A binder for this site has to cover a patch of leucine and aromatic side chains while satisfying the charged and polar groups around it: two glutamates, an aspartate, an arginine and two glutamines. Taking water away from such groups is costly unless the binder supplies new partners. The site is mostly helical, with a short stretch of loop, and belongs to a DUF1016 N-terminal domain-containing protein from an unclassified Wolbachia.

Target sequence: MDIATSLLGDISNLIDRAKNHLATHFNSTLVLLNWEIGFRIDQDILKHKRADYGKRIISQLAKELQIKYGRGFDRASLFRMVQFSKFFPDQEIVATLSQQLSWSHFVEIITISDDLKRSYYLEMCRIELAIFS

Starting nanobody (VHH) sequence: QVQLVESGGGSVQAGGSLRLSCAASGVTSSIHVMGWFRQAPGKQREFVAAISVLFETAYYADSVKGRFTITRDNAKNTMYLQMDSLKPEDTAVYYCNAGSRYYRPSKDDYWGQGTQVTVSS

A model of the two together, with the target as the first chain:
Amino acid sequence: MDIATSLLGDISNLIDRAKNHLATHFNSTLVLLNWEIGFRIDQDILKHKRADYGKRIISQLAKELQIKYGRGFDRASLFRMVQFSKFFPDQEIVATLSQQLSWSHFVEIITISDDLKRSYYLEMCRIELAIFS
Amino acid sequence: QVQLVESGGGSVQAGGSLRLSCAASGVTSSIHVMGWFRQAPGKQREFVAAISVLFETAYYADSVKGRFTITRDNAKNTMYLQMDSLKPEDTAVYYCNAGSRYYRPSKDDYWGQGTQVTVSS
């Protein structure tokens, strides 16, 4: 193996590690952002408004956010962000899980209707991820 | 490891202002929220204000909205609470807090030793 091939391997490894680092930080930041958006909507709109009025405000907010930032901020997504922030009050738990779980995984988890079953599956996910990390 | 040191407390007449500081050292990635709680004599500790470490969005108790402002200087790892239009009801020991939740502290939160604020009528 010549020096150029060894250097290619070393540089390739540097690039791959940097990409993985960025991807992990991007996912964690996105999950925490969705949490914060949901928390803020709950505090500013749902805490102080009637349900019907709150739904209209969330719908208008979704329309404006989609214009500015594209897909991912539709009404259903904003409502799920609210549910997410209420089900996971501890941001450190969210940050830890987001090292290996995407937003789509969290959406699947929050659709489980039984509070005890949801908590159980979340804890099993945490234990399983800690083993493989 | 995480250490929080408050300063800026004191005595002031009603309508006056004070600025509290909280210098943080040893802050880790597990800290998502920094904030202030207060405890008046004979009362339970209550939430005052909080700021997101990542997003720097601020949250306030209803009793202090419009009068108090929380800010953070990332370069100095220092959080500030500007308290304007002070009332005798604001008299309490103010505690700097660091953790991962808004409004309700966790047992794993970090706390300063507290600084006294006294507002005379």

Nothing here comes from measurement; every structure and outcome is computed. Numbering is sequential along each chain rather than by an antibody scheme, and residues belong to the binder unless marked as the target's.

The starting design uses all three binding loops. In CDR1, Ser30 and His32 meet target Glu92. In CDR2, Leu54 and Phe55 cover the target's leucines, while Tyr59 hydrogen-bonds to target Glu36. In CDR3, Ser100 and Arg101 engage target Asp90 and its neighbours, and Tyr102 and Tyr103 lie against target Phe39.

## Mutant 1

Were the binder to take on Phe55 to Tyr, Ser100 to Glu and Tyr102 to His, the predicted result would be a large loss of binding. The mutant cannot be placed reliably on the target, so only the old contacts offer clues. Ser100 hydrogen-bonds to target Asp90 beside target Glu92, where another acid would probably be repelled. The other swaps alter two contacting rings and may share the blame.

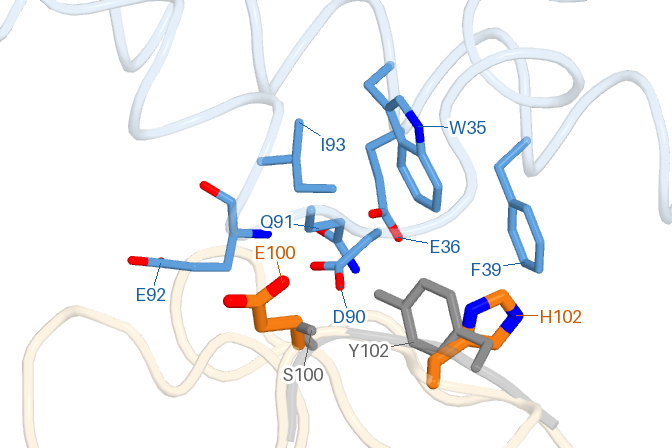
Tyr102 to His and Ser100 to Glu are laid onto the earlier pose near target Trp35, Glu36, Asp90 and Glu92, with old side chains gray, new ones orange and target residues blue. Throughout, dashed lines are the polar contacts of just the one model drawn; only those that persist from model to model count as bonds in the text.

## Mutant 2

Together, Thr57 to Val, Arg101 to Gly and Arg104 to Asp are predicted to render the binder far less potent. No dependable pose emerges. Thr57 only grazes target Glu36 and Arg104 has no regular partner, but Arg101 forms a salt bridge with target Asp90. Removing that bridge while making CDR3 more negative plausibly suits this acidic surface poorly.

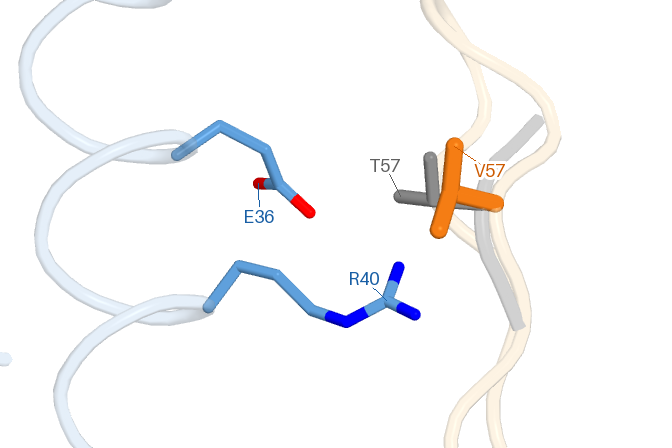
Thr57 to Val is laid onto the earlier pose beside target Glu36 and Arg40.

## Mutant 3

Under Ser30 to Lys, His32 to Leu and Thr57 to Ser, the predicted affinity moves upward. Lys30 rests against target Glu92 as serine did, now with a complementary charge. The binder's Leu32 keeps contact with target Gln91 but gives up histidine's hydrogen bond to target Glu92.

In CDR2, Ser57 hydrogen-bonds to target Glu36 and Arg40, where threonine hardly made contact. The Ala58 backbone also bonds to target Arg40, and Phe55 reaches target Thr29, suggesting a more closely seated loop. This mutant cannot show which swaps help, but all three carry forward into the best design so far.

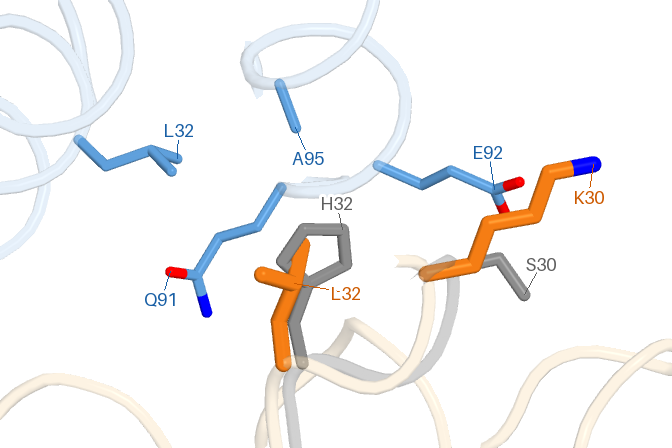
His32 to Leu and Ser30 to Lys appear with target Leu32, Gln91, Glu92 and Ala95.

## Mutant 4

Were the best design so far to take on Lys30 to Ser, Ser57 to Thr and Ala58 to Thr, the expected result would be much weaker binding. Position 30 still touches target Glu92, and Thr57 bonds to target Glu36, but positions 57 and 58 both lose their hydrogen bonds to target Arg40. Ser100 also loses its backbone bond to target Gln91, so the disturbance seems to spread to CDR3.

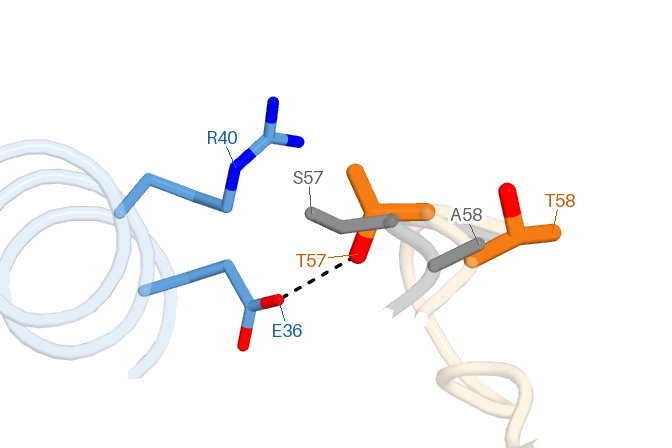
Ser57 to Thr and Ala58 to Thr appear with target Glu36 and Arg40.

## Mutant 5

Val33 to His renders the modelled binder far less potent. This CDR1 valine only brushes target Gln91, and histidine finds no lasting contact. Tyr102 gains contact with target Gln91, but Leu54 leaves target Leu32 and Phe55 leaves target Thr29. The larger, more polar ring may be displacing neighbouring loops, which is one way a residue can matter while scarcely touching the target.

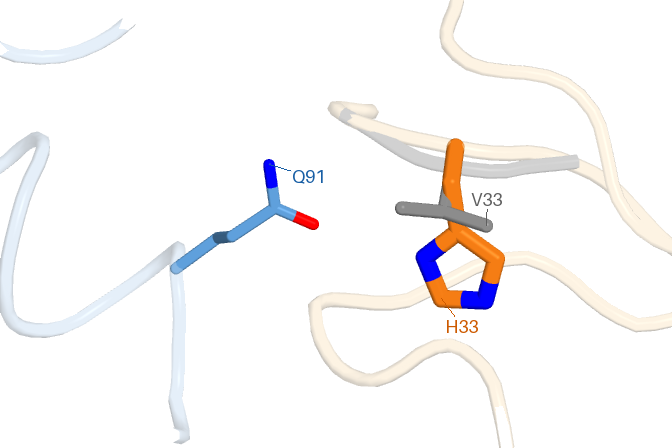
Val33 to His is shown beside target Gln91.

## Mutant 6

Under Phe55 to Glu, Ser100 to Thr and Arg101 to Gln, the computed affinity moves sharply downward. The mutant's placement is uncertain. Phe55 lies against target Thr29, Leu32, Leu33 and Glu36, so glutamate would bring a negative charge to two leucines and another acid. The CDR3 swaps add a branch and remove a positive charge near target Asp90, and either could add to the loss.

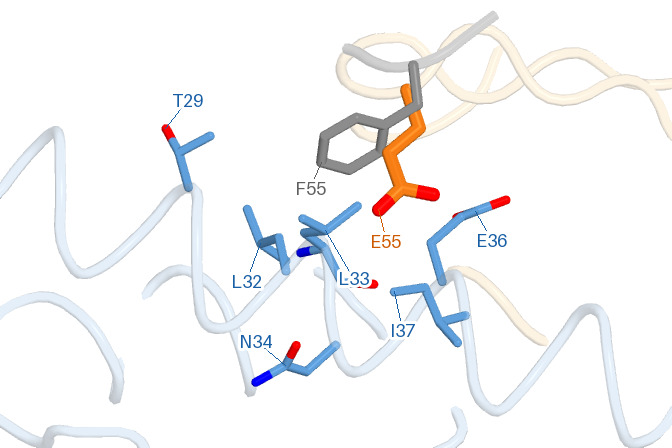
Phe55 to Glu is laid onto the earlier pose among target Thr29, Leu32, Leu33 and Glu36.

## Mutant 7

Were the binder to adopt Phe55 to Leu, Ala58 to Pro and Tyr59 to Pro, the predicted result would be a steep loss of binding. No reliable complex is found. Beforehand, the Ala58 backbone bonds to target Arg40, while Tyr59 bonds to target Glu36 and leans on target Phe39 and Arg40. Proline restricts the backbone and lacks an amide hydrogen, so two in succession could distort CDR2 just as it loses two aromatic rings.

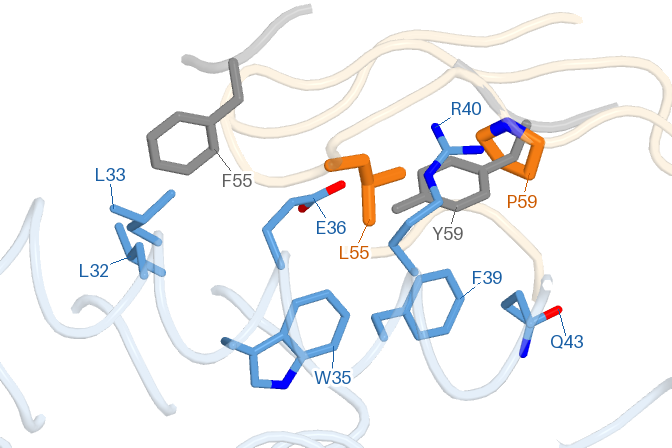
Phe55 to Leu and Tyr59 to Pro are laid onto the earlier pose near target Leu32, Leu33, Glu36, Phe39 and Arg40.

## Mutant 8

Ser57 to Thr is predicted to render the binder less potent. Threonine touches target Arg40 but makes neither of serine's hydrogen bonds. The Ala58 bond to target Arg40 and the Phe55 contact with target Thr29 also disappear. Both side chains carry a hydroxyl, so threonine's extra methyl probably hinders close seating. This single swap supports crediting Ser57 with at least part of the gain in mutant 3.

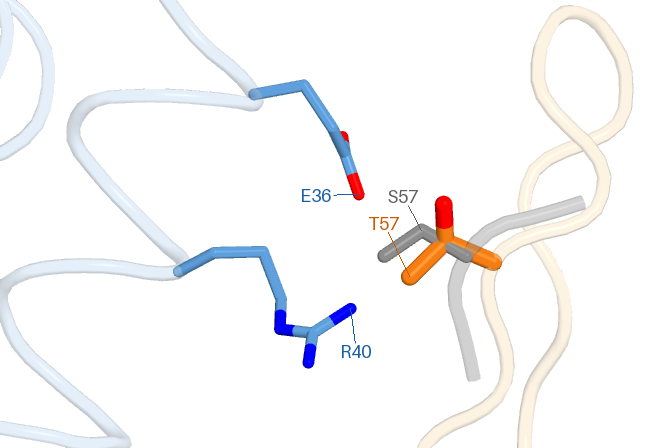
Ser57 to Thr is shown with target Glu36 and Arg40.

## Mutant 9

Under Leu32 to Phe, Arg101 to Gly and Tyr103 to Arg, the expected affinity moves far downward. The pose is too uncertain to read. In the best design so far, these positions touch target Gln91, target Asp90, and target Phe39 and Gln43, respectively. Glycine may loosen CDR3, and arginine may replace the tyrosine ring poorly, but the three effects cannot be separated.

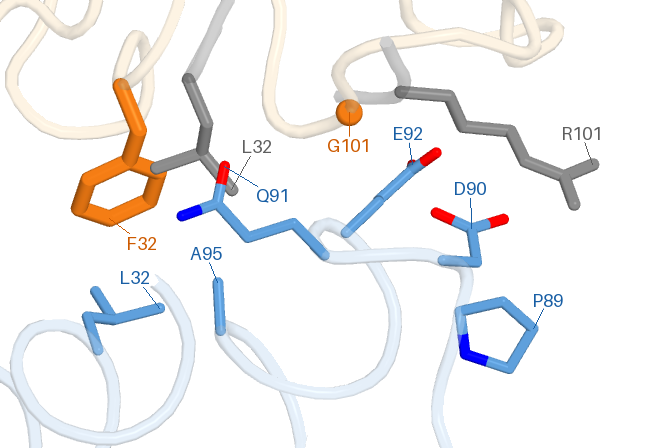
Leu32 to Phe and Arg101 to Gly appear with target Pro89, Asp90, Gln91 and Glu92.

## Mutant 10

Were the binder to take on Ser52 to Leu, the computed result would be a large loss of binding. Ser52, in CDR2, makes only glancing contact with target Glu36, yet this swap alone leaves no credible pose. The contacts do not explain so large an effect. One possibility is that leucine is too bulky for the space beside that glutamate.

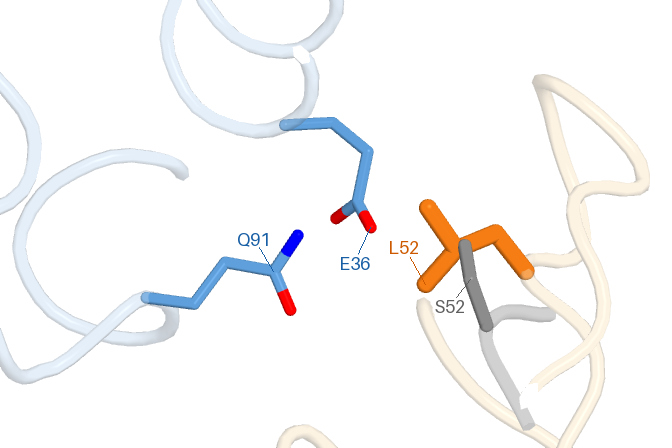
Ser52 to Leu is shown with target Glu36 and Gln91.

## Mutant 11

Tyr102 to Ile renders the binder much less potent in the prediction. Tyrosine spans target Trp35, Glu36 and Phe39 and hydrogen-bonds to the glutamate, whereas isoleucine reaches only target Phe39. Ser52 gains a bond to target Glu36, but Phe55 and Ser57 lose their hold on it. The position appears to need more than hydrophobicity, since tyrosine offers both a broad ring and a hydroxyl.

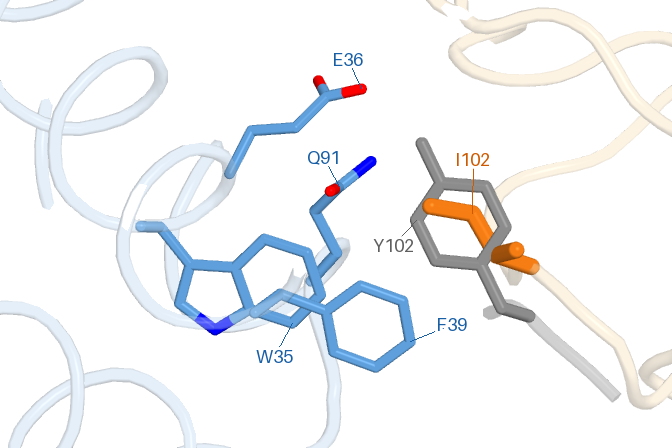
Tyr102 to Ile appears with target Trp35, Glu36, Phe39 and Gln91.

## Mutant 12

Under Leu32 to His, the modelled affinity moves upward. The restored CDR1 histidine keeps leucine's contact with target Gln91 and regains the hydrogen bond to target Glu92, while Arg101 picks up target Pro89. A polar ring seems to suit these polar partners better.

The gain comes although Phe55 leaves target Thr29, Ser57 loses its bond to target Glu36, and Ser100 sits less snugly against target Gln91. This mutant becomes the best design so far, retaining Lys30 and Ser57. It also shows that a winning combination, such as mutant 3, can conceal an unhelpful swap.

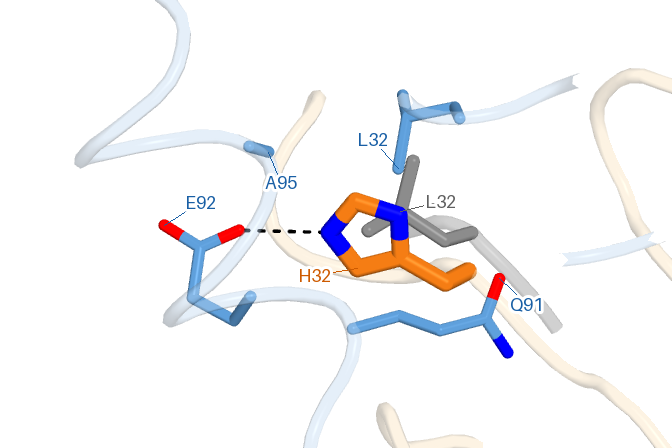
The binder's Leu32 to His appears with target Leu32, Gln91, Glu92 and Ala95.

## Mutant 13

Were the binder to take on Tyr103 to Trp, the predicted result would be essentially no change in binding. Tryptophan still lies against target Phe39 and Gln43 but lacks tyrosine's hydrogen bond to the glutamine. Either that bond contributes little or the larger ring makes up for it. The best design so far keeps Tyr103.

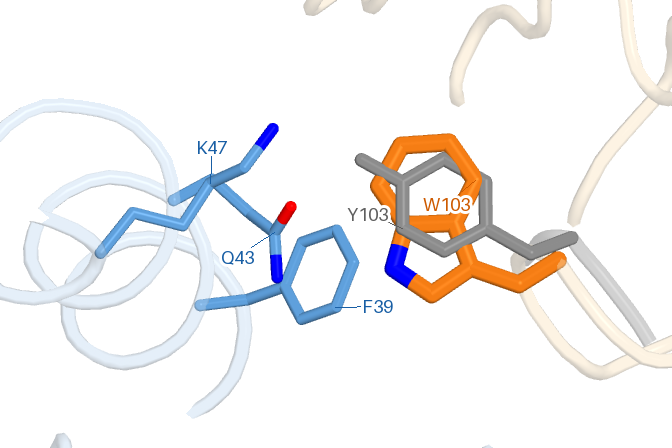
Tyr103 to Trp is shown with target Phe39, Gln43 and Lys47.

## Mutant 14

Val33 to Leu, Phe55 to Leu and Ser57 to Ile are expected to render the binder far less potent. There is no trustworthy pose. Isoleucine cannot reproduce the serine hydroxyl's bond to target Arg40, position 55 loses its flat ring against target Leu32 and Leu33, and position 33 grows beside target Gln91. Any of these could contribute.

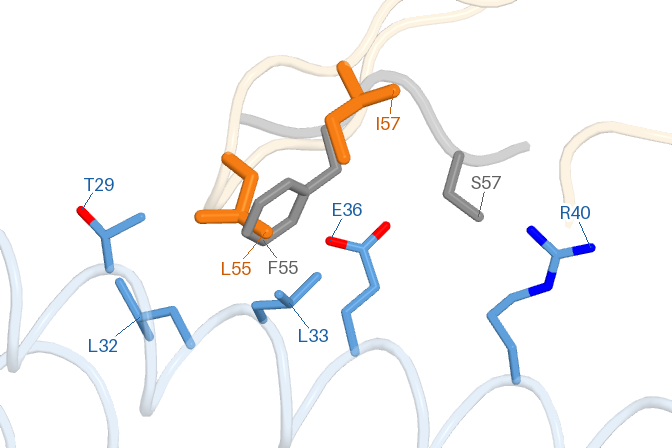
Phe55 to Leu and Ser57 to Ile appear with target Leu32, Leu33, Glu36 and Arg40.

## Mutant 15

Under Val33 to Lys, Ser57 to Thr and Ser100 to Leu, the predicted affinity drops steeply. The binding geometry is unresolved. Leucine removes the hydroxyl beside target Asp90 and might crowd the backbone bond to target Gln91. Threonine at 57 and a larger residue at 33 each fare poorly in single mutants, however, so position 100 cannot be singled out.

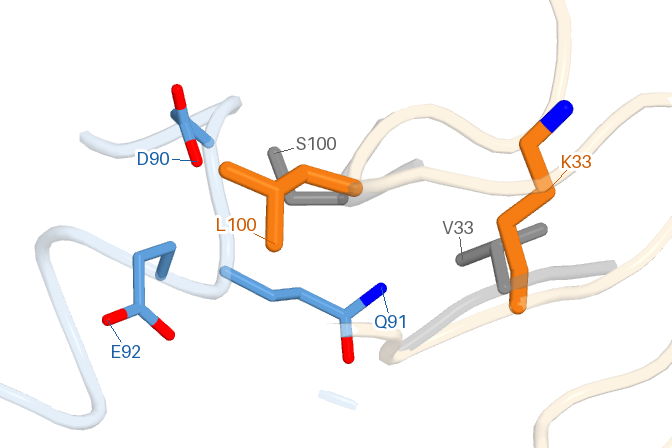
Ser100 to Leu and Val33 to Lys are laid onto the earlier pose near target Asp90, Gln91 and Glu92.

## Mutant 16

Were CDR3 to take on Ser100 to Val, Tyr102 to Trp and Tyr103 to Arg, the modelled result would be a severe loss of binding. No convincing placement emerges. The original residues hydrogen-bond to target Asp90, Glu36 and Gln43, respectively. Removing all three hydroxyls while reshaping the cover over target Phe39 probably disrupts the loop's fit.

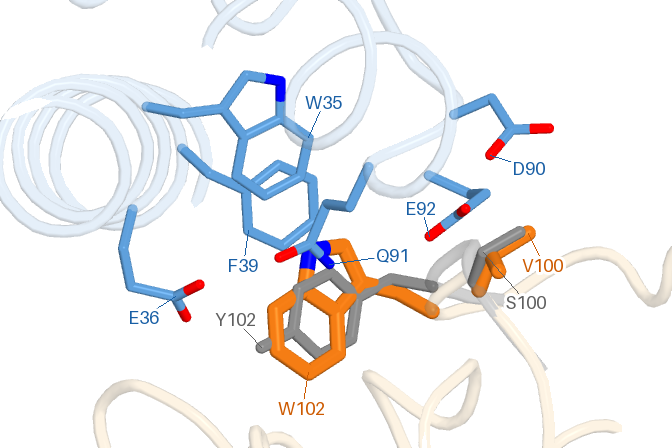
Tyr102 to Trp and Ser100 to Val are laid onto the earlier pose near target Trp35, Glu36, Phe39 and Asp90.

## Mutant 17

Ser52 to Gly, Ser100 to Tyr and Tyr102 to Phe are predicted to render the binder much less potent. The new contacts cannot be assigned with confidence. Phenylalanine keeps the ring at 102 but cannot hydrogen-bond to target Glu36, tyrosine may be too large beside target Asp90, and glycine could loosen CDR2. The worth of the Tyr102 hydroxyl alone therefore stays unknown.

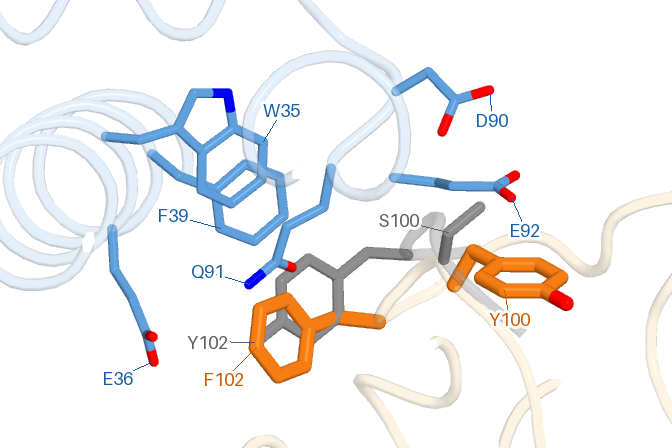
Tyr102 to Phe and Ser100 to Tyr appear with target Trp35, Glu36, Phe39, Asp90 and Gln91.

## What the predictions favor

The best design overall is mutant 12, which differs from the start by Ser30 to Lys and Thr57 to Ser. It is predicted to bind far better than the starting design, with moderate confidence in the modelled interface.

Final sequence: QVQLVESGGGSVQAGGSLRLSCAASGVTSKIHVMGWFRQAPGKQREFVAAISVLFESAYYADSVKGRFTITRDNAKNTMYLQMDSLKPEDTAVYYCNAGSRYYRPSKDDYWGQGTQVTVSS

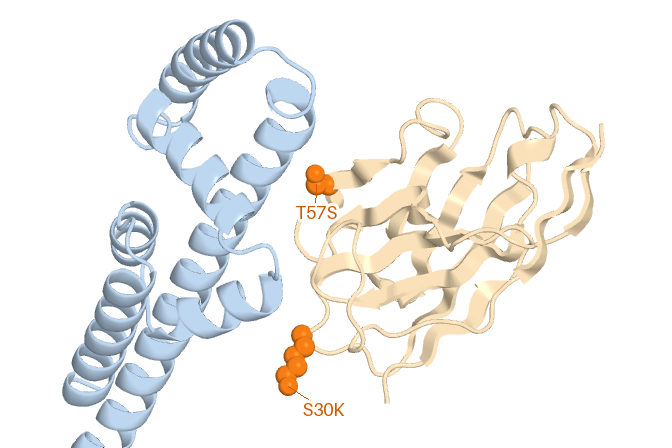
The whole final complex shows the target in pale blue and the binder in pale orange, with the changed side chains, Lys30 and Ser57, as orange spheres.

Along the target's helical face, the predictions favor hydrophobic cover combined with hydrogen bonding. Leu54 and Phe55 cover the target's leucines, while Tyr59 and Tyr102 touch target Phe39 and bond to target Glu36. Of these, only Tyr102 is tested alone, and isoleucine is a poor substitute. Position 103 accepts tyrosine or tryptophan about equally.

At the polar contacts, the predictions favor serine at 57 for target Arg40 and histidine at 32 for target Glu92, each supported by a single swap. Lys30, Ser100 and Arg101 offer positive charge or hydrogen bonds around target Asp90 and Glu92, although their individual contributions are not isolated.

The predictions argue against extra bulk at positions 33, 52 and 57, however slight the starting contacts there. More tentatively, because the evidence comes from combined swaps, they disfavor new acidic residues, prolines in CDR2, larger side chains at 100 and the loss of Arg101.